Engineer: The target is a terpene synthase N-terminal domain-containing protein from malvids: MLVIAANDPVEKINLINSLCRLGVSYHFQAEIEVQLNHIFESQRHFGDDNYYDLYTVSLLFRVLRQHGYKMSCRNFNKFKNSDGKFNEILKNDAKGMLSLYEATHLRLHKEDILEEALAFSKAQLIKSLAENSFPRLAKQISNTLEYP

The starting antibody Fv, with each chain numbered sequentially, is: VH: DVQLQESGPSLVKPSQTLSLTCSVTGDFIYGQRWSWIRKFPGNRLEYMGFVFDERNIEYNPSLKSRISITRDTSKNQYYLDLNSVTTEDTATYYCANLFKDYWGQGTLVTVSA VL: DIVLTQSPATLSVTPGNSVSLSCRASQSVSYRLHWYQQKSHESPRLLIKYASYRASGIPSRFSGSGSGTDFTLSINSVETEDFGMYFCQQSYSKLFTFGGGTKLEIK

Predicted starting complex, target first:
């Protein structure tokens, strides 16, 4: 049995995400649940104080929501400008936007910020393919848009 | 491939404002937390503060009346202003992103009459 | 402010021997404690993150342990390149803080 012993919450989340995408997470289910609970409780304690980038905020949200934790949407507000819209400069953060787009599929009914995030991220990802802005990520972006 | 470079004066007179620029290449400064740290001649490190955006800025309480940290996302730069300096502000100043382990090379600033 | 107290202030060691450096926090910082090395005229270098996780490229002779308020950096078989300053840093609160440092010097 692989033991998830790292204390770095970002590296833990990335490993757990990888295990889920490879279809092998069931081998480690009890350990994953322990680690996710620790991460979730730490986010409740100082979630506003964790200034993670868009990629990391979105990944944490998605993985925790996928495992039944009631992650708040409030950490996405840091990526909106004063008029309440997602900042257009994020178009230059392809990995962050792809992560955001994936996270929006875990939204609950009436979570307006995630509906806005979906519209924003989808539009920017489609535009990036049309302009070939991120050629190394183009296949991943196209696949994710096709099979959400 | 990410580089942080401090720039600004190496000599500042007492009572003046110390102003430094951090130029970031290879990464996008918007949506990340950017810090200033200084090392005194006695090898003590001091965390000075950070900027995330215009509404999410925190300063070391010992500096709070004198410090300003700002950013310009269009230039991919962020800045330190330290007012009313004294010789006790002589230090090597670093820009950093501690979440990504990015550090500048550091710039020595001497405050001397 | 979360105060980090490092001890000893100076540690003299003969290369090949092992040492332990202590960092004590004024309140719990959970696992959000990191260790840096800084040699003269260099930027700080991250050694250990989140109490025990070795940063990329860091030799296995460096290890970290602890949680809450008491943390230890261990260096097995100190090499001449290891001499310099060592700092702990907490990321538990919004405002990060550094410890006062431990100077590791040749005996």
């Amino acid at each position: 049995m692989l033991v998830i012993a790292a204390n770095d919450p970002v590296e833990k989340i990335n490993l757990i995400n990888s295990l889920c995408r490879l279809g092998v997470s069931y081998h480690f289910q009890a350990e994953i649940e322990v680690q996710l609970n620790h991460i979730f409780e730490s986010q409740r304690h100082f979630g506003d104080d964790n200034y993670y980038d868009l990629y990391t905020v979105s990944l944490l949200f998605r993985v925790l929501r996928q495992h039944g934790y009631k992650m708040s949407c409030r950490n996405f507000n840091k990526f909106k400008n004063s008029d309440g819209k997602f900042n257009e400069i994020l178009k230059n953060d392809a990995k962050g936007m792809l992560s955001l787009y994936e996270a929006t599929h875990l939204r609950l009914h009436k979570e307006d910020i995630l509906e806005e995030a979906l519209a924003f991220s989808k539009a920017q990802l489609i535009k990036s393919l049309a302009e070939n802005s991120f050629p190394r990520l183009a296949k991943q972006i196209s696949n994710t848009l096709e099979y959400p | 491939d990410v580089q942080l470079q401090e720039s600004g004066p190496s000599l500042v007179k007492p009572s003046q404002t110390l102003s430094l620029t951090c130029s970031v290449t290879g990464d996008f400064i918007y949506g990340q937390r950017w810090s200033w740290i200084r090392k005194f001649p006695g090898n003590r490190l001091e965390y000075m503060g950070f900027v995330f955006d215009e509404r999410n800025i925190e300063y070391n309480p010992s500096l709070k009346s004198r410090i300003s940290i700002t950013r310009d996302t269009s230039k991919n730069q962020y800045y330190l202003d330290l007012n009313s300096v004294t010789t006790e502000d002589t230090a090597t100043y670093y820009c950093a992103n501690l979440f990504k382990d990015y550090w500048g090379q550091g710039t020595l600033v001497t405050v001397s009459a | 402010d979360i105060v980090l107290t490092q001890s000893p202030a100076t540690l003299s060691v003969t290369p090949g021997n092992s040492v332990s450096l202590s960092c004590r926090a004024s309140q719990s910082v959970s696992y959000r404690l990191h260790w840096y090395q800084q040699k003269s005229h260099e930027s700080p270098r991250l050694l250990i993150k989140y109490a025990s996780y070795r940063a990329s490229g860091i030799p296995s002779r460096f290890s970290g342990s602890g949680s809450g308020t008491d943390f230890t950096l261990s260096i097995n078989s100190v090499e001449t390149e290891d001499f310099g300053m060592y700092f702990c840093q907490q990321s538990y609160s919004k405002l990060f803080t550094f410890g006062g440092g431990t100077k590791l010097e040749i005996k």

Analyst: Nothing here is measured in a lab; structures and outcomes alike are computed predictions.

Engineer: Is VH Y30F + VH F99R likely to hurt the interaction?

Analyst: No, it should help, and this becomes the working design. In CDR-H1, F30 loses tyrosine's hydrogen bond to the target F79 backbone but stays against target F79, N87, I89 and L90. In CDR-H3, F99 only grazes target Y51, whereas R99 forms a salt bridge with target D48 and rests against target Y52. Positive charge plausibly suits this acidic stretch, though neither edit can be credited alone.

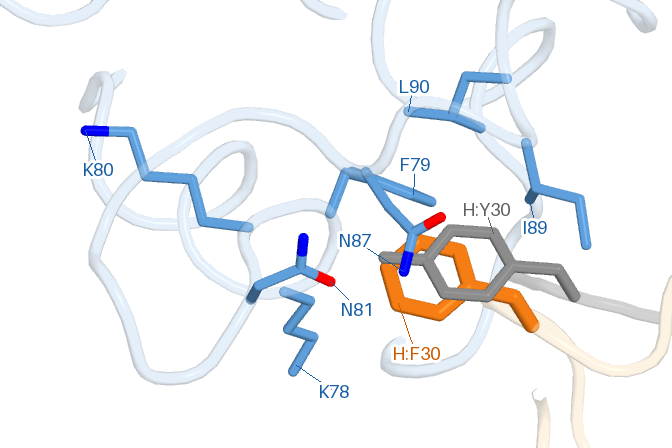
VH Y30F near target F79, N87, I89 and L90, with the old side chain gray, the new one orange and target residues blue. The close-ups each come from a single predicted structure, whose polar contacts are dashed; a bond that most other predictions lack is treated as absent in the text.

Engineer: Is this binder improved by VL F96I?

Analyst: It appears not; predicted binding worsens sharply. In CDR-L3, F96 lies against target D48, and with isoleucine the antibody cannot be placed reliably. A smaller, branched side chain may fail to fill the ring's space.

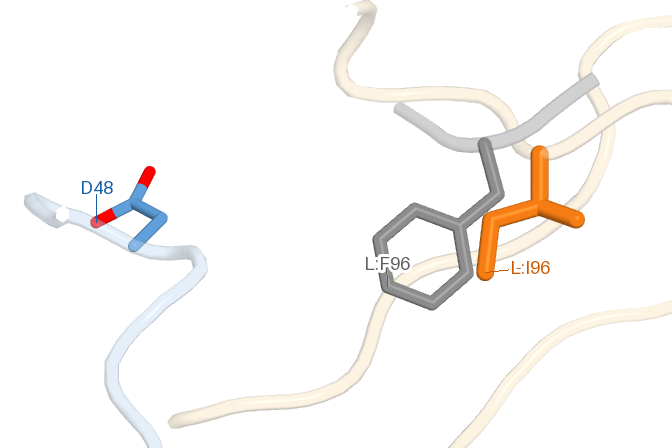
VL F96I beside target D48.

Engineer: How does VH F30L + VL F96Y change affinity?

Analyst: It probably lowers it greatly. Leucine removes the ring lying against target F79, I89 and L90, while tyrosine adds a hydroxyl to the ring beside target D48. No dependable pose emerges, and either edit could be responsible.

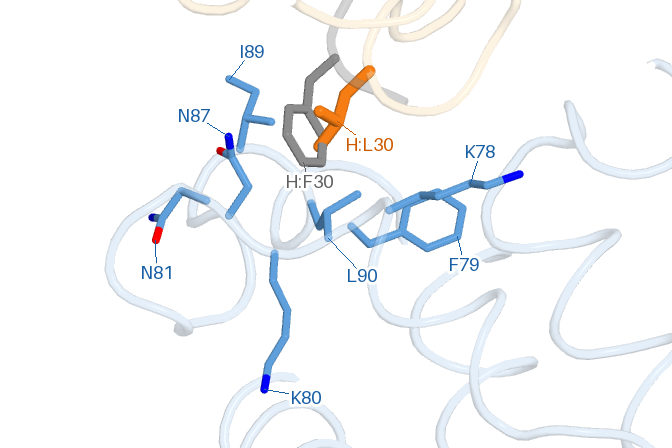
VH F30L near target F79, N87, I89 and L90.

Engineer: Compared with the working design, does VH F50W + VH R99K bind better?

Analyst: No, predicted binding declines steeply, leaving the pose uncertain. In CDR-H2, F50 contacts target Y51, where tryptophan may be too bulky. Lysine keeps the charge of VH R99 but lacks its flat, branched tip, which may matter beside target D48 and Y52.

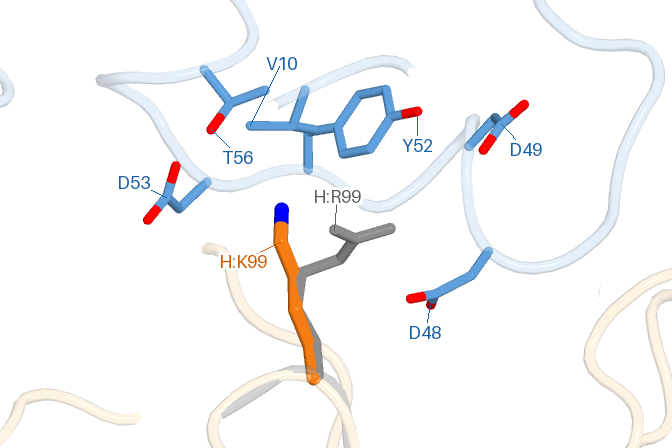
VH R99K laid onto the earlier design's pose, near target D48, D49, Y52 and D53.

Engineer: Is VH F50M + VL K49H likely to hurt?

Analyst: Yes, it likely hurts badly, and no convincing complex forms. Methionine takes an aromatic partner away from target Y51. Histidine, being mostly uncharged, would poorly replace the salt bridge from the VL framework residue K49 to target E11. The effects cannot be separated.

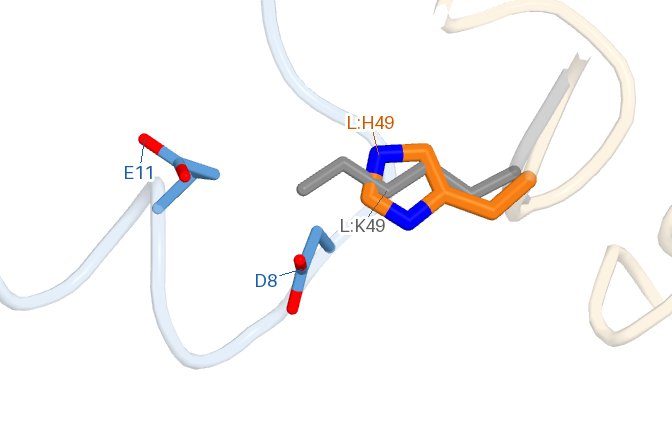
VL K49H laid onto the earlier design's pose, near target D8 and E11.

Engineer: Does VL R32F improve the binder?

Analyst: It appears not; modelled binding is far worse. In CDR-L1, R32 leans on target F46 and forms a salt bridge with target D49. Phenylalanine cannot supply that charge, a possible explanation, though the pose is too uncertain to show its contacts.

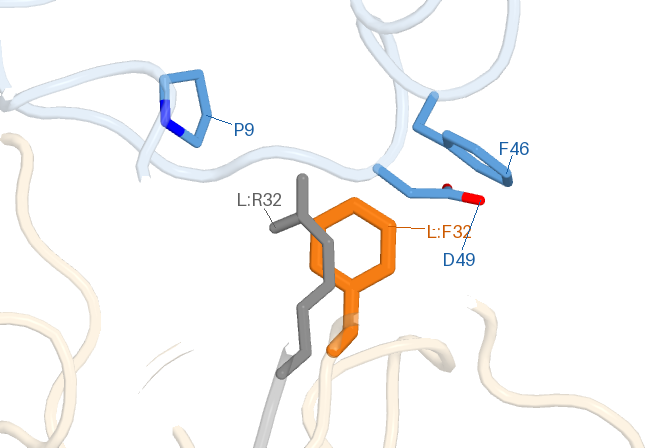
VL R32F near target P9, F46 and D49.

Engineer: What does VL R32D + VL F96Y do to affinity?

Analyst: It probably lowers it. VL D32 pairs with target R44 in place of the contacts with target F46 and D49, and VL Y96 has no stable contact. VH R33 and VH R99 also lose their salt bridges to target D48. The new pairing apparently cannot make up for the losses along the acidic stretch.

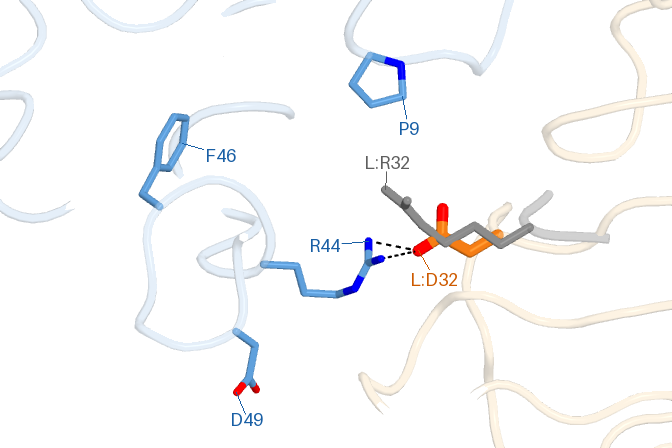
VL R32D near target R44, F46 and D49.

Engineer: Does VH R33Q bind better than the working design?

Analyst: Yes, predicted binding improves, and the edit is carried forward. This CDR-H1 glutamine stays against target Y51, and VH N56 gains a hydrogen bond to that tyrosine. The salt bridges from VH positions 33 and 99 to target D48 disappear, so a neutral residue fitting around target Y51 may be worth more than those charge pairs.

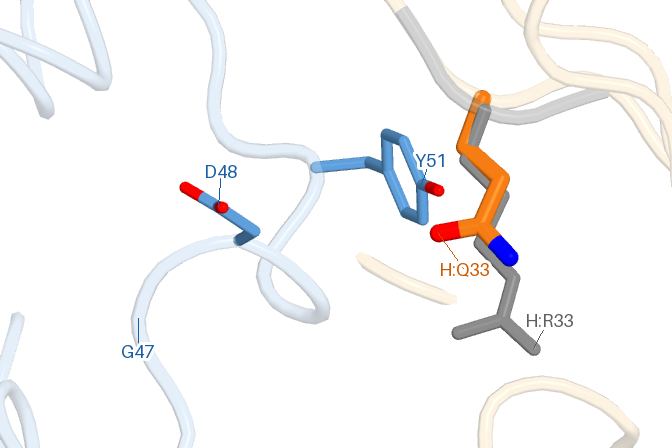
VH R33Q near target G47, D48 and Y51.

Engineer: Is VH F28Y + VL Y31T likely to weaken the interaction?

Analyst: No, it should strengthen it, and both edits join the working design. In CDR-H1, F28 contacts target N92, while Y28 also reaches target I89. In CDR-L1, T31 touches target N7 just as tyrosine does, so a ring seems unnecessary there. The added contact may contribute, but the gain belongs to the pair.

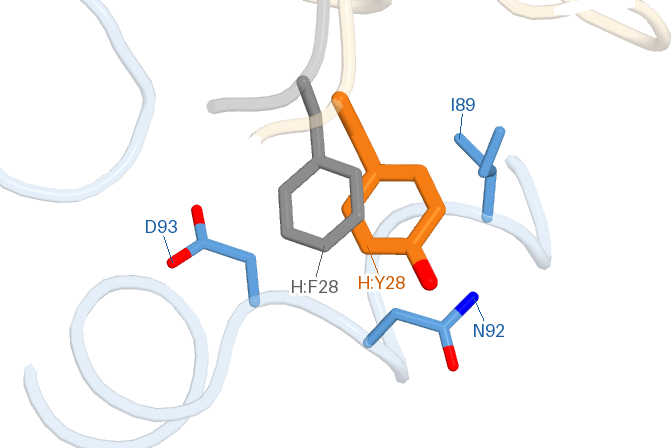
VH F28Y near target I89, N92 and D93.

Engineer: Is the binder improved by VH D53N + VH N56D?

Analyst: It appears not; predicted binding worsens. In CDR-H2, position 53 loses its faint touch on target K78, while D56 keeps asparagine's hydrogen bond and packing with target Y51. Elsewhere, VH R99 gains contact with target Y51 but loses target Y52 and its hydrogen bond to the target D48 backbone, so the cost may be indirect.

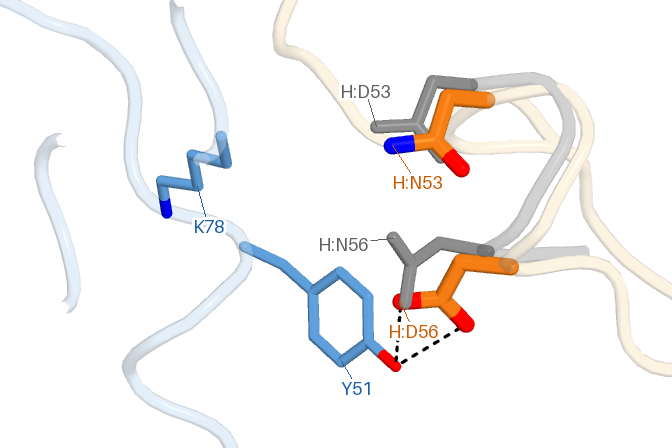
VH D53N + VH N56D near target Y51 and K78.

Engineer: How does VH G31N + VH K100R change affinity?

Analyst: It probably lowers it greatly, with no reliable placement on the target. VH G31 skims target Y52, D53 and F79, possibly leaving little room for a side chain. In CDR-H3, K100 forms a salt bridge with target D53, and arginine keeps the charge but changes the shape. Crowding at either position is plausible.

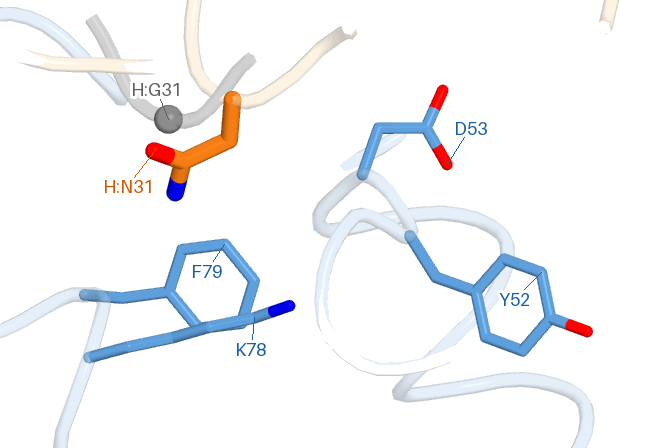
VH G31N near target Y52, D53, K78 and F79.

Engineer: Against the working design, does VH Q33L + VL Y50H improve binding?

Analyst: No, computed binding declines. VH L33 still contacts target Y51. In CDR-L2, Y50 spans target N7, D8 and P9 and hydrogen-bonds to target D48; histidine retains target N7 and D8 but loses the others. VL R32 also lets go of target D48. The shorter ring may fail to link these patches, although leucine could share the blame.

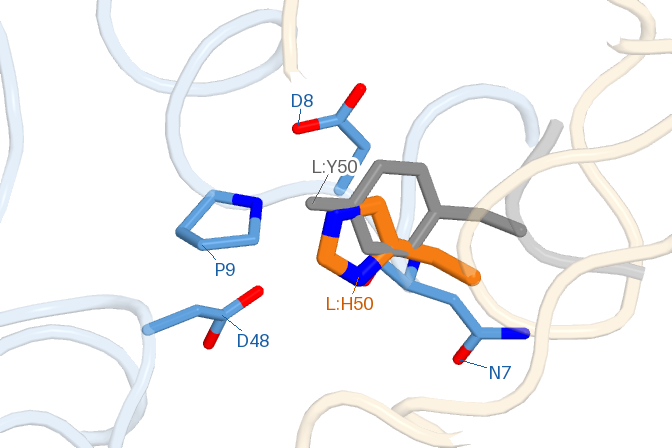
VL Y50H near target N7, D8, P9 and D48.

Engineer: Is VH Y28S likely to hurt?

Analyst: Yes, it likely does. Tyrosine covers target I89 and N92, whereas serine only brushes I89. Hydrogen bonds from VL Y50, S91 and Y92 to target G47 or D48 vanish too, suggesting that a large ring here helps steady the wider interface.

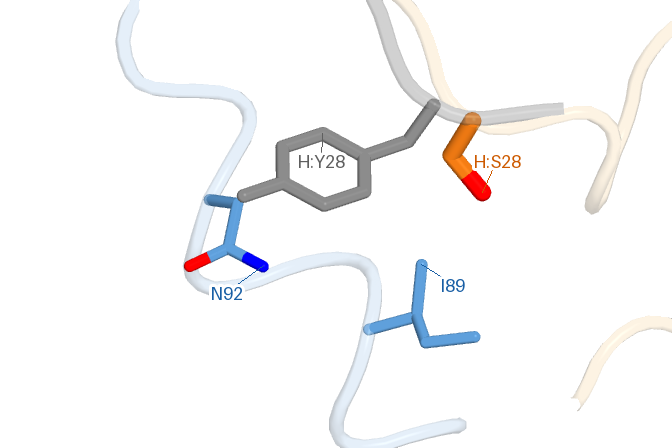
VH Y28S near target I89 and N92.

Engineer: Is the binder improved by VH N56D alone?

Analyst: It appears not; predicted binding is far worse. Aspartate keeps the same contacts with target Y51, so these do not explain the drop. VH R99 again loses target Y52 and its bond to the target D48 backbone, and VH Y28 loses target I89. Extra negative charge may be unwelcome near this acidic surface, which would fit the milder loss when VH D53N offsets it.

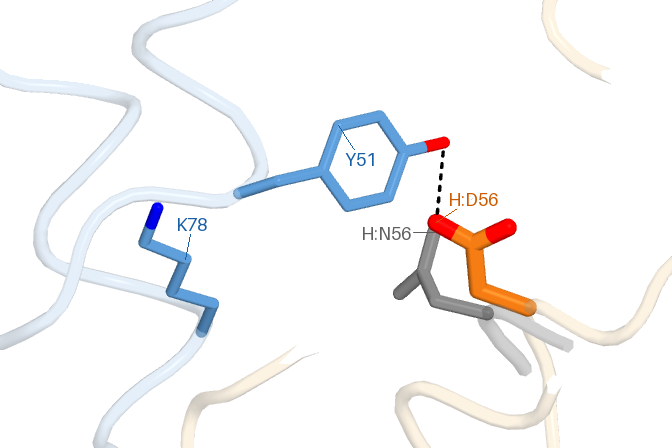
VH N56D near target Y51 and K78.

Engineer: How does VL Y92N change affinity?

Analyst: It probably leaves it about unchanged, so the working design keeps tyrosine. In CDR-L3, Y92 lies against target F46 and makes a backbone-to-backbone hydrogen bond with target G47. Asparagine loses that bond and most of the packing, but VL K94 gains a salt bridge with target D49, which may compensate.

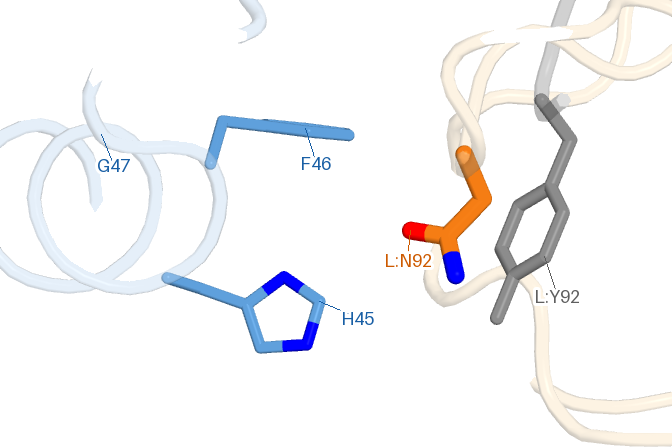
VL Y92N near target H45, F46 and G47.

Engineer: Does VH R99N + VL Y92R bind better than the working design?

Analyst: No, modelled binding declines. VH N99 hydrogen-bonds to the target Y51 backbone, giving up arginine's contacts with target D48 and Y52. VL R92 still meets target F46 but loses the bond to target G47. VL Y50 and S91 also lose hydrogen bonds to target D48, so together the edits seem to loosen the hold around that residue.

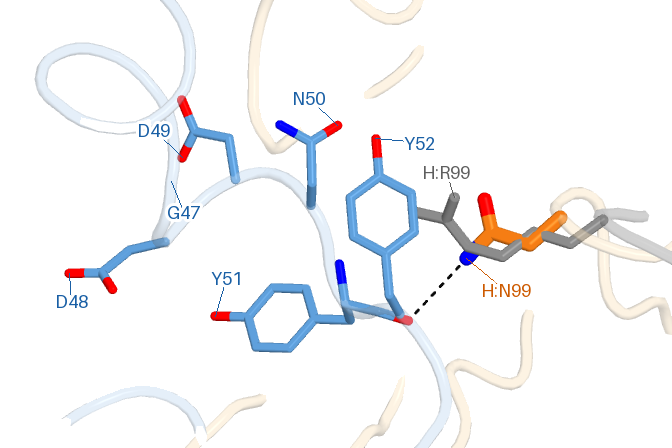
VH R99N near target D48, Y51 and Y52.

Engineer: Is VL K94N likely to harm the interaction?

Analyst: Yes, the predicted loss is large. This CDR-L3 lysine only grazes target G47, N50 and Y51, while asparagine hydrogen-bonds to the target D49 backbone and settles against target Y51. Those closer contacts do not explain the outcome. The cost may lie in the lost positive charge, or in the contacts that VH R99 and VL R32 lose around target D48.

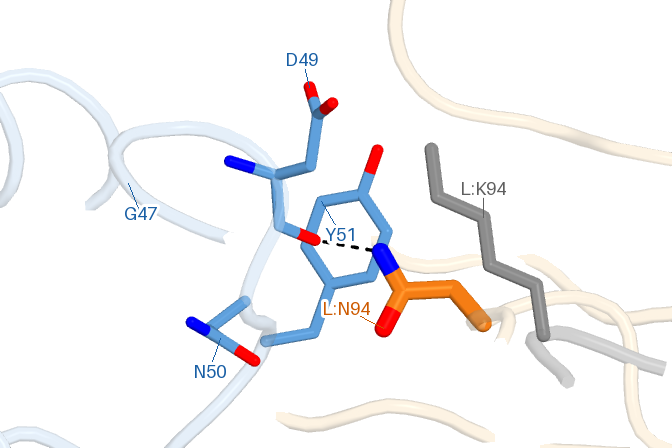
VL K94N near target G47, D49, N50 and Y51.

Engineer: Which design comes out best overall?

Analyst: The one carrying VH F28Y + VH Y30F + VH R33Q + VH F99R + VL Y31T. It is predicted to bind far better than the start, with moderate confidence in its interface.

Its sequence is: VH: DVQLQESGPSLVKPSQTLSLTCSVTGDYIFGQQWSWIRKFPGNRLEYMGFVFDERNIEYNPSLKSRISITRDTSKNQYYLDLNSVTTEDTATYYCANLRKDYWGQGTLVTVSA VL: DIVLTQSPATLSVTPGNSVSLSCRASQSVSTRLHWYQQKSHESPRLLIKYASYRASGIPSRFSGSGSGTDFTLSINSVETEDFGMYFCQQSYSKLFTFGGGTKLEIK

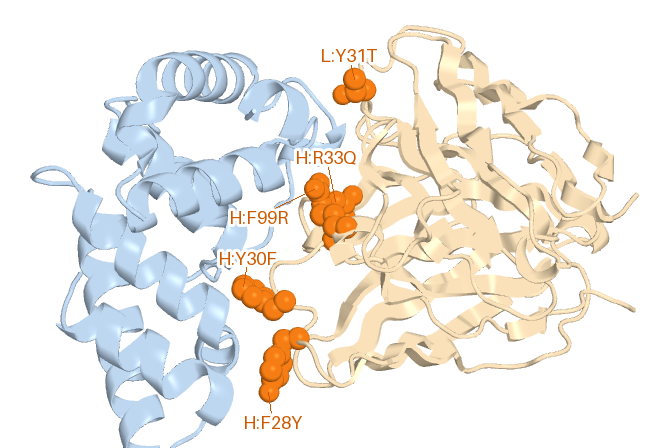
The whole final complex, with the target pale blue, the binder pale orange and side chains that differ from the start as orange spheres.

Engineer: What does this target want from a binder?

Analyst: The predictions favor surrounding target D48 with VH R99 and VL R32, Y50, S91 and F96, combining positive charge, hydrogen bonds and rings. Basic side chains also meet the other acids: VL R32 at target D49, VH K100 at target D53, and VL K49 at target D8 and E11.

Around target Y51, they favor aromatic VH F50 and F52 with neutral, polar VH Q33 and N56. The patch around target F79, I89 and N92 suits the rings of VH Y28 and F30. VL positions 31 and 92 appear to tolerate smaller residues. Several of these preferences rest on paired edits or contacts alone.

The clearest predicted liabilities are aspartate at VH 56, serine at VH 28, phenylalanine at VL 32, asparagine at VL 94 and isoleucine at VL 96. An extra local hydrogen bond or salt bridge does not ensure a gain; the predictions favor side chains that also preserve their neighbours' fit around target D48 and Y51.